# Fitting an antibody to a fungal eL19 domain

A glutamate on one helix of the target meets both chains of the starting antibody, pairing with an arginine from the heavy chain (HC) and a lysine from the light chain (LC). The target is a large ribosomal subunit protein eL19 domain-containing protein from leotiomyceta.

Target: MRRQRVLRRLLVKYRASGKIDKHLYHELYHLSKGNTFKHKRALVEHIHRAKAEKQRERLLKDEMDAKRARTKAARERKLERAAAKKSALLEEAEE

Starting Fv: VH: QVQLVQSGAEVKKPGSSVKVSCKASGGSLFAGLNVISWVRQAPGQGLEWMGGILPIFGIPNYAQKFQGRVTITADESTSTAYMELSSLRSEDTAVYYCARRFLGGPMDVWGQGTTVTVSS VL: DIQMTQSPSSVSTSVGDRVTITCRASQDIDDYLAWYQQKPGKAPKLLIYDADSLQSGVPSRFSGSGSGTDFTLTISTLQPEDFATYYCQQYYLKPFTFGGGTKVDIK

Structure prediction before any mutation:
Amino acid sequence: MRRQRVLRRLLVKYRASGKIDKHLYHELYHLSKGNTFKHKRALVEHIHRAKAEKQRERLLKDEMDAKRARTKAARERKLERAAAKKSALLEEAEE
Amino acid sequence: QVQLVQSGAEVKKPGSSVKVSCKASGGSLFAGLNVISWVRQAPGQGLEWMGGILPIFGIPNYAQKFQGRVTITADESTSTAYMELSSLRSEDTAVYYCARRFLGGPMDVWGQGTTVTVSS
Amino acid sequence: DIQMTQSPSSVSTSVGDRVTITCRASQDIDDYLAWYQQKPGKAPKLLIYDADSLQSGVPSRFSGSGSGTDFTLTISTLQPEDFATYYCQQYYLKPFTFGGGTKVDIK
């Protein structure tokens, strides 16, 4: 239909300009074959909101993972020091 | 961070229906282009995609195998997705998972699973 | 429907070994391929997406490669916590489909 062609041209433009990646483009293209979107503006608004939300979640997850990694590393060093101390004490006792 | 919590285990008789809920916390299912997918796993078996919904547009989609038996919906006020499977058979005994993906992407957040047992 | 054939179905291996799991799609799926790890009684966990991209928070010993029809998951140095079943999954066309799984056990 005419609405579908306009929407697909928008998706091509957004892909070419880097506003959406190939994976989002691919699924949006297949969705556009149905009568899913009313207007070009509605699609644009949802793309922008989705991009912002995805980026926010990624940043929050990266912060949490970095925190866990630092905590894990500190715990491992503590365990290694404790194991080394125990081994040294056992060697002294055998003497 | 988004978390998905599913309803509890259910035991059902053949021919009946089950409705499993999947509630999001730490984010909204209706934000952006989130897609909620449903995947099941029979005992000792692999994973099987059943369908999903794009809640912001209210667009469900179903694997043809389940077309006519499955209904997937979402409720904005509670940020909860639902999967209802009707005409249950013993082979529908499985763990049912909900999972979130961004449109075009993989399933990056999973619910804990809901065990559904179909027995007489 | 796109068939995903995963091999081997199981592997027995030792901590520290390199593990390679393969996945073949019945048609070209570009790089629309994810790898999941599942431990008994737990939900799957995303490891790799878009064939070769490492999910945030996943250890770098996991890597993915391939495009088109042939894909590989590699665990460079197996750790005790890596005992699990691994699944590939395509998200190129619906219905989305999974491989049959590869169970990784300690020898």

Every structure and outcome here is a computed prediction, not a measurement. Numbering runs sequentially along each chain, and residues without HC or LC belong to the target. Each mutant is built on the current lead and compared with it.

## Mutant 1

Is HC Gly104 to Lys, with LC Asp31 to Glu and LC Tyr92 to Val, better, worse or a tie?

Far worse, by prediction. In the lead, HC Gly104 hydrogen-bonds to Glu27 through its backbone, LC Asp31 engages Lys22 and His23, and LC Tyr92 lies against His26. The mutant has no reliable pose, so blame cannot be assigned, though lysine may crowd Glu27.

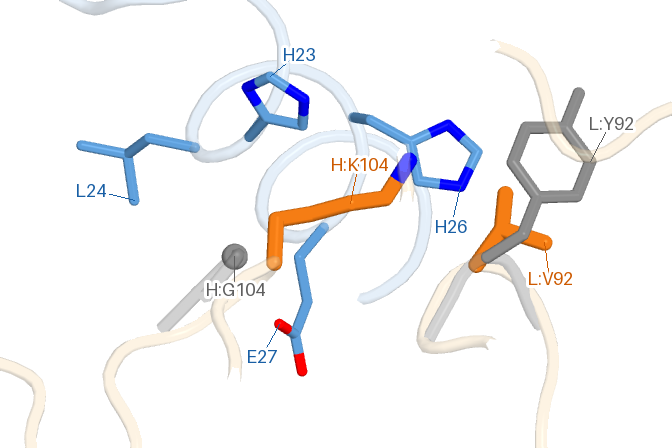
HC Gly104 to Lys and LC Tyr92 to Val overlaid on the lead's pose near His26 and Glu27, with old side chains gray, new ones orange and target residues blue. Each close-up shows one of several predicted models, with close polar atoms joined by dashes; the text counts only contacts that most of the models share.

## Mutant 2

What is the expected effect of HC Phe102 to Trp, HC Gly105 to Ser and LC Asp50 to His?

They are expected to enhance binding, and become the current lead. In CDR-H3, phenylalanine meets only Lys54, while the broader tryptophan also covers Glu53 and Glu57. HC Ser105 grazes Lys54, and LC His50 keeps the hydrogen bond to His23. The larger ring plausibly helps, but no swap is isolated.

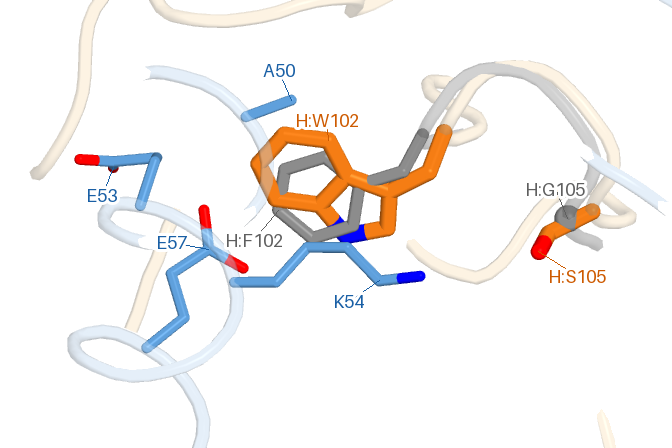
HC Phe102 to Trp and HC Gly105 to Ser beside Glu53, Lys54 and Glu57.

## Mutant 3

Do HC Ile56 to Val, HC Arg100 to Lys, HC Gly104 to Asp and LC His50 to Arg leave binding intact?

No, predicted binding is severely impaired. The original residues contact His46, Glu57, Glu27 and His23 respectively, and the mutant cannot be placed with confidence. Aspartate beside Glu27 could add repulsion to crowding.

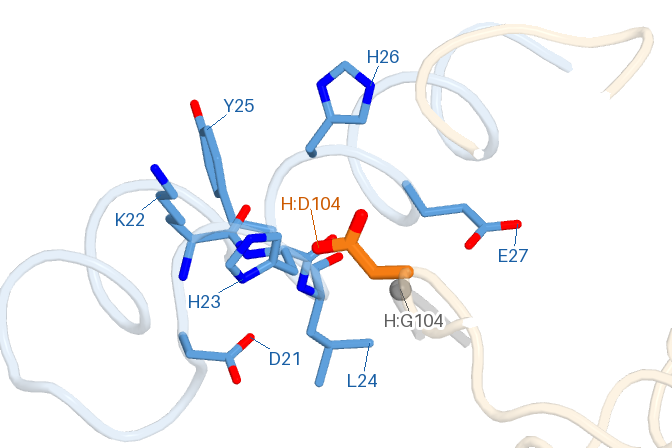
HC Gly104 to Asp overlaid on the lead's pose near His23, Leu24 and Glu27.

## Mutant 4

Do HC Gly32 to Leu, Leu33 to Asn, Leu54 to Met and Gly104 to Leu weaken or strengthen the association?

They weaken it greatly in the model, leaving no dependable pose. Polar asparagine replaces a leucine resting on His46 and Ala50, and HC Gly104 again gains a side chain. Either could matter; HC Gly32 and HC Leu54 only brush the target in the lead.

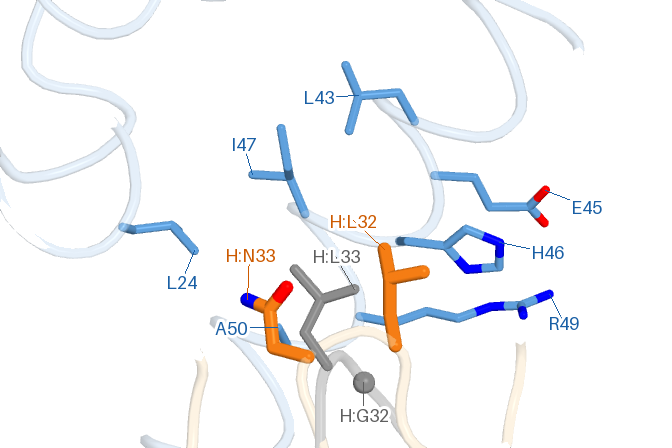
HC Leu33 to Asn and HC Gly32 to Leu overlaid on the lead's pose near His46, Arg49 and Ala50.

## Mutant 5

Is HC Phe57 to His better, worse or a tie?

Roughly a tie in predicted binding, and the lead stays. This CDR-H2 ring shifts from Phe37 and His46 to Thr36, which HC Ile59 lets go, while HC Trp102 gains Ala50. Gains and losses seem to cancel.

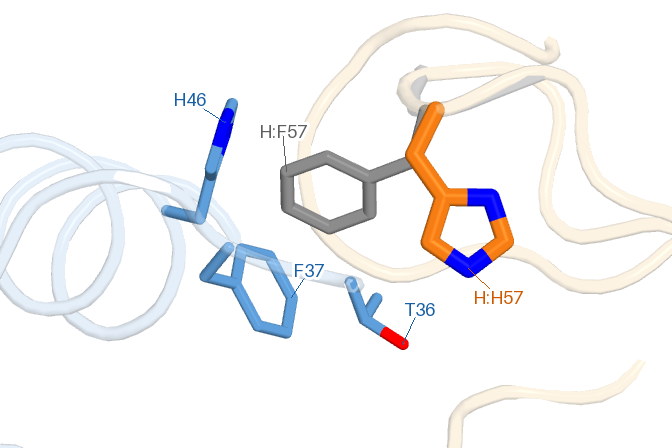
HC Phe57 to His among Thr36, Phe37 and His46.

## Mutant 6

What should LC Asp31 to Trp do to binding?

It is expected to diminish binding sharply. This CDR-L1 aspartate forms a salt bridge with Lys22 and a hydrogen bond with His23. Bulky, neutral tryptophan alone leaves the pose uncertain, suggesting that this spot needs a small acid.

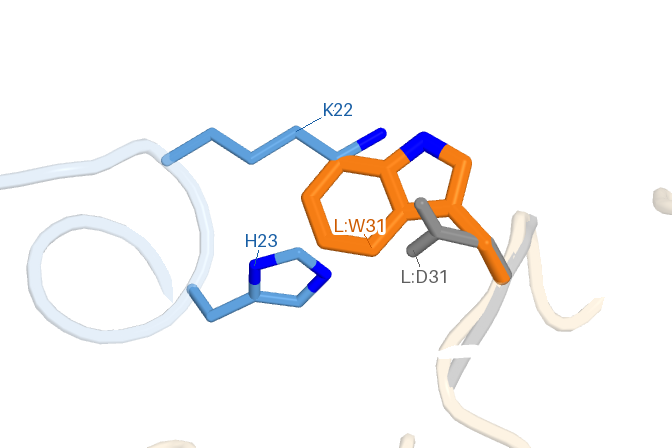
LC Asp31 to Trp overlaid on the lead's pose beside Lys22 and His23.

## Mutant 7

Does binding survive HC Ile59 to Tyr, Leu103 to Thr and Gly104 to Tyr?

No, it is predicted to suffer badly, and no trustworthy pose emerges. HC Ile59 touches Thr36, while HC Leu103 nestles among Leu24, Glu27, Leu28 and Leu31. Threonine probably underfills that largely hydrophobic patch, and the neighbouring tyrosine may not fit.

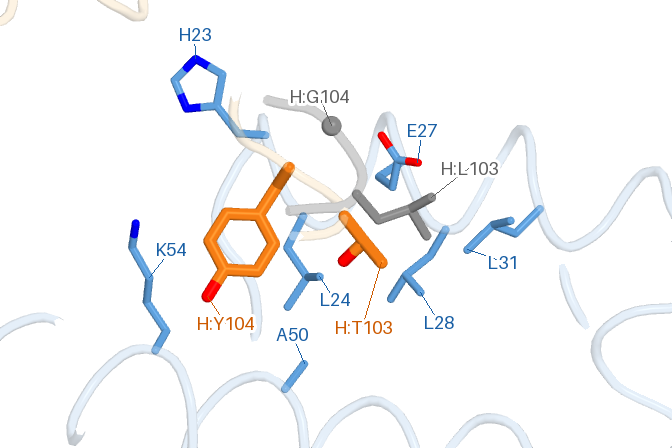
HC Gly104 to Tyr and HC Leu103 to Thr near Leu24, Glu27, Leu28 and Leu31.

## Mutant 8

Do HC Gly26 to Tyr, HC Arg101 to Tyr and LC Tyr32 to Leu loosen or tighten the complex?

They are predicted to loosen it greatly. HC Tyr101 offers Glu27 a hydrogen bond in place of a salt bridge. LC Leu32 still meets His23 and His26 but has no hydroxyl for the Lys22 backbone. HC Leu103 also loses Leu24 and Leu28. HC position 26 stays clear of the target, so the other swaps are likelier causes.

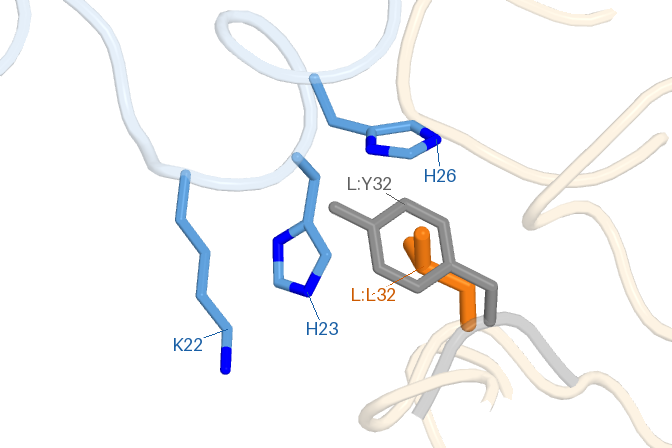
LC Tyr32 to Leu beside Lys22, His23 and His26.

## Mutant 9

Better, worse or a tie: HC Gly32 to Pro?

Better, by prediction, making it the current lead. Glycine only skims Arg49 and Ala50, whereas proline sits against both and His46. HC Leu33 gains Ile47, and HC Trp102 gains Ala50. The ring probably fills a gap and stiffens CDR-H1.

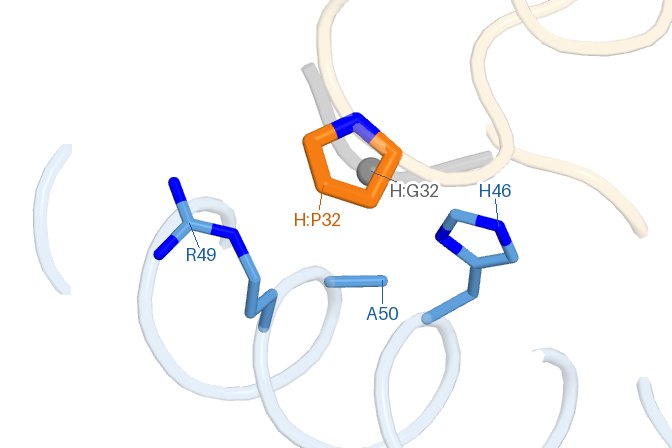
HC Gly32 to Pro against His46, Arg49 and Ala50.

## Mutant 10

What effect is expected from HC Ala31 to Arg, Phe57 to His, Ile59 to Arg and Pro60 to Thr?

Binding is expected to improve, and this becomes the current lead. HC Arg31 forms salt bridges with Glu53 and Glu57, which alanine does not reach. HC His57 trades His46 for Thr36 while keeping Phe37, HC Arg59 stays on Thr36, and HC Thr60 makes no lasting contact. HC Trp102 gains a hydrogen bond to Glu57. The new charge pairing is an attractive explanation, though untested alone.

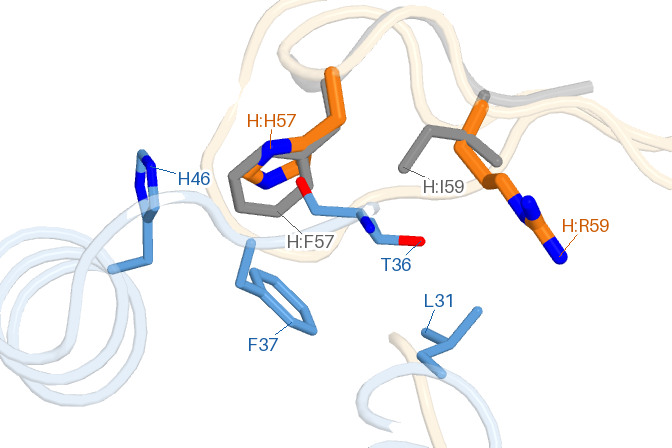
HC Phe57 to His and HC Ile59 to Arg near Thr36, Phe37 and His46.

## Mutant 11

Does HC Pro32 to Thr leave binding intact?

No, it impairs predicted binding. Threonine keeps His46, Arg49 and Ala50 but loses Glu53. HC Arg31 also loses Glu53, and HC Leu33 exchanges Leu24 and Ile47 for Phe37. Proline thus appears to position its neighbours.

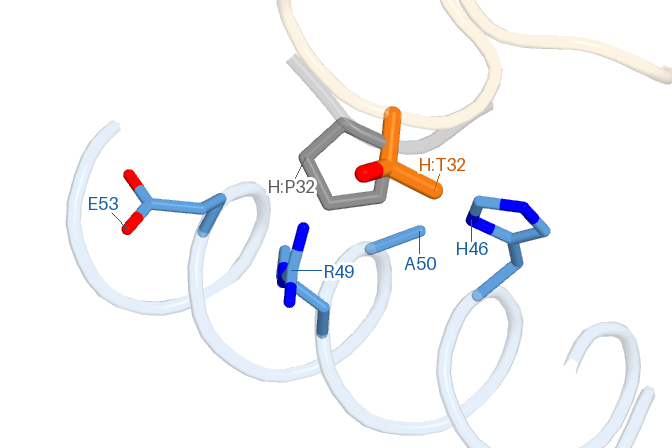
HC Pro32 to Thr beside His46, Arg49, Ala50 and Glu53.

## Mutant 12

Is the association weaker or stronger with HC Pro32 to Ser, HC Trp102 to Arg, HC Gly104 to Leu and LC His50 to Asp?

Much weaker, the model predicts, with no credible pose. Both rings lying along Ala50 and Glu53 are removed, and leucine may crowd Glu27. The LC swap merely restores the starting partner of His23, making it a less likely cause.

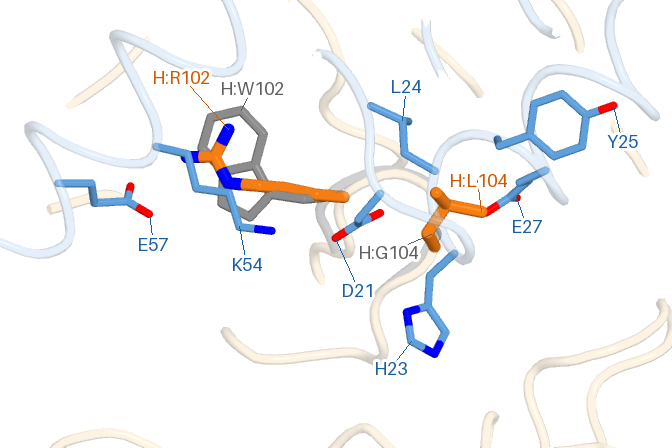
HC Gly104 to Leu and HC Trp102 to Arg overlaid on the lead's pose near Glu27, Lys54 and Glu57.

## Mutant 13

How do HC Arg31 to His, HC Arg101 to Asn, HC Gly104 to Leu and LC His50 to Thr rate: better, worse or a tie?

Far worse in the prediction, with the pose unresolved. The arginines that pair with Glu53, Glu57 and Glu27 give way to shorter, largely neutral residues, and the ring against His23 goes. Replacing HC Gly104 again confounds these losses.

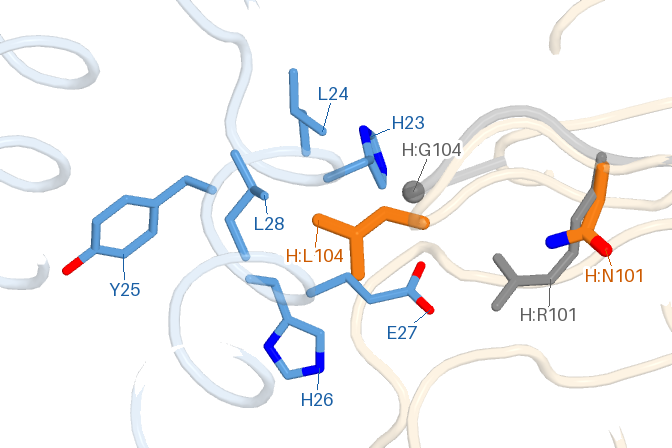
HC Gly104 to Leu and HC Arg101 to Asn overlaid on the lead's pose near Leu24 and Glu27.

## Mutant 14

What is expected of HC Leu54 to Ser, HC Ile56 to Leu, LC Ser56 to Arg and LC Tyr92 to Trp?

Binding is expected to fall steeply. LC Arg56 gains a salt bridge to Asp62 but gives up Arg58 and Lys61. HC Ser54 loses faint contacts with Leu31 and Thr36, and the HC Trp102 hydrogen bond to Glu57 disappears. HC Leu56 and LC Trp92 keep His46 and His26 respectively. These shifts do not clearly explain so large a drop.

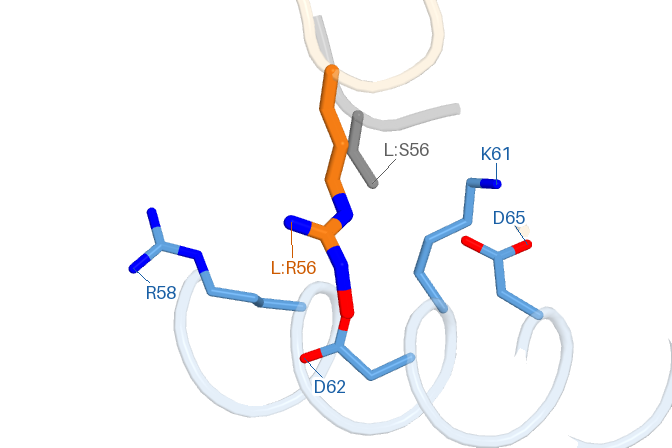
LC Ser56 to Arg near Arg58, Lys61 and Asp62.

## Mutant 15

Is binding preserved with HC Pro32 to Ser, Leu33 to Gly, His57 to Tyr and Trp102 to Lys?

No, predicted binding is heavily impaired. HC Ser32 retains only Arg49, HC Gly33 just brushes His46, and HC Lys102 hardly reaches Glu53. HC Arg31 and HC Arg100 both lose Glu57. A new hydrogen bond from HC Tyr57 to His46 apparently cannot offset the lost packing.

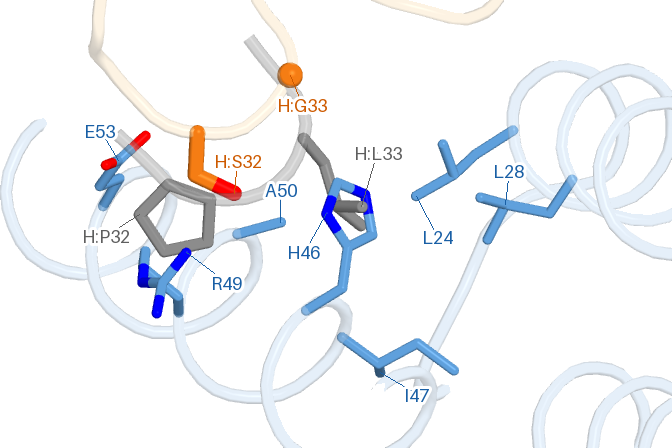
HC Pro32 to Ser and HC Leu33 to Gly near Leu24, His46, Ile47 and Ala50.

## The resulting design

The best design is mutant 10, which also carries the swaps of mutants 2 and 9. Its modelled interface is confident, and it is predicted to bind far better than the start.

Final Fv: VH: QVQLVQSGAEVKKPGSSVKVSCKASGGSLFRPLNVISWVRQAPGQGLEWMGGILPIHGRTNYAQKFQGRVTITADESTSTAYMELSSLRSEDTAVYYCARRWLGSPMDVWGQGTTVTVSS VL: DIQMTQSPSSVSTSVGDRVTITCRASQDIDDYLAWYQQKPGKAPKLLIYHADSLQSGVPSRFSGSGSGTDFTLTISTLQPEDFATYYCQQYYLKPFTFGGGTKVDIK

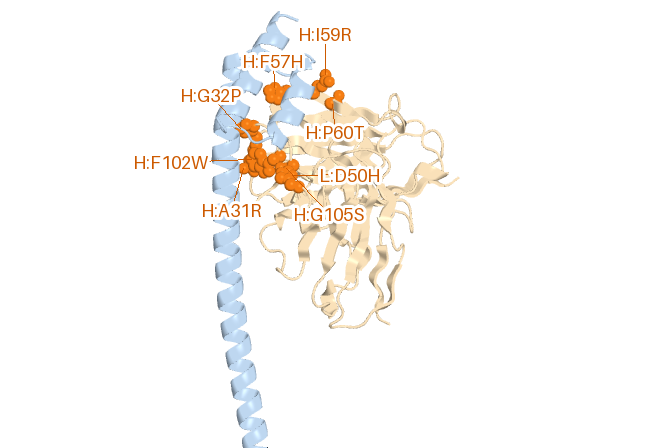
The final complex, target pale blue and binder pale orange, with side chains that differ from the start as orange spheres.

## What this target wants

The predictions favor positive charge facing the glutamates: HC Arg101 and LC Lys94 at Glu27, HC Arg31 at Glu53 and Glu57, and HC Arg100 at Glu57. From Lys22 to His26, they favor acids at LC 30 and 31 and tyrosines at LC 32 and 92.

They also favor close packing, with HC Leu103 in the leucine patch and HC Pro32, Leu33 and Trp102 along the helix from His46 to Glu57. HC 57 accepts phenylalanine or histidine.

Avoid tryptophan at LC 31, threonine at HC 32, and stripping the hydrophobic side chains. Keep glycine at HC 104: every mutant replacing it fares far worse in the model, although each carries other swaps too.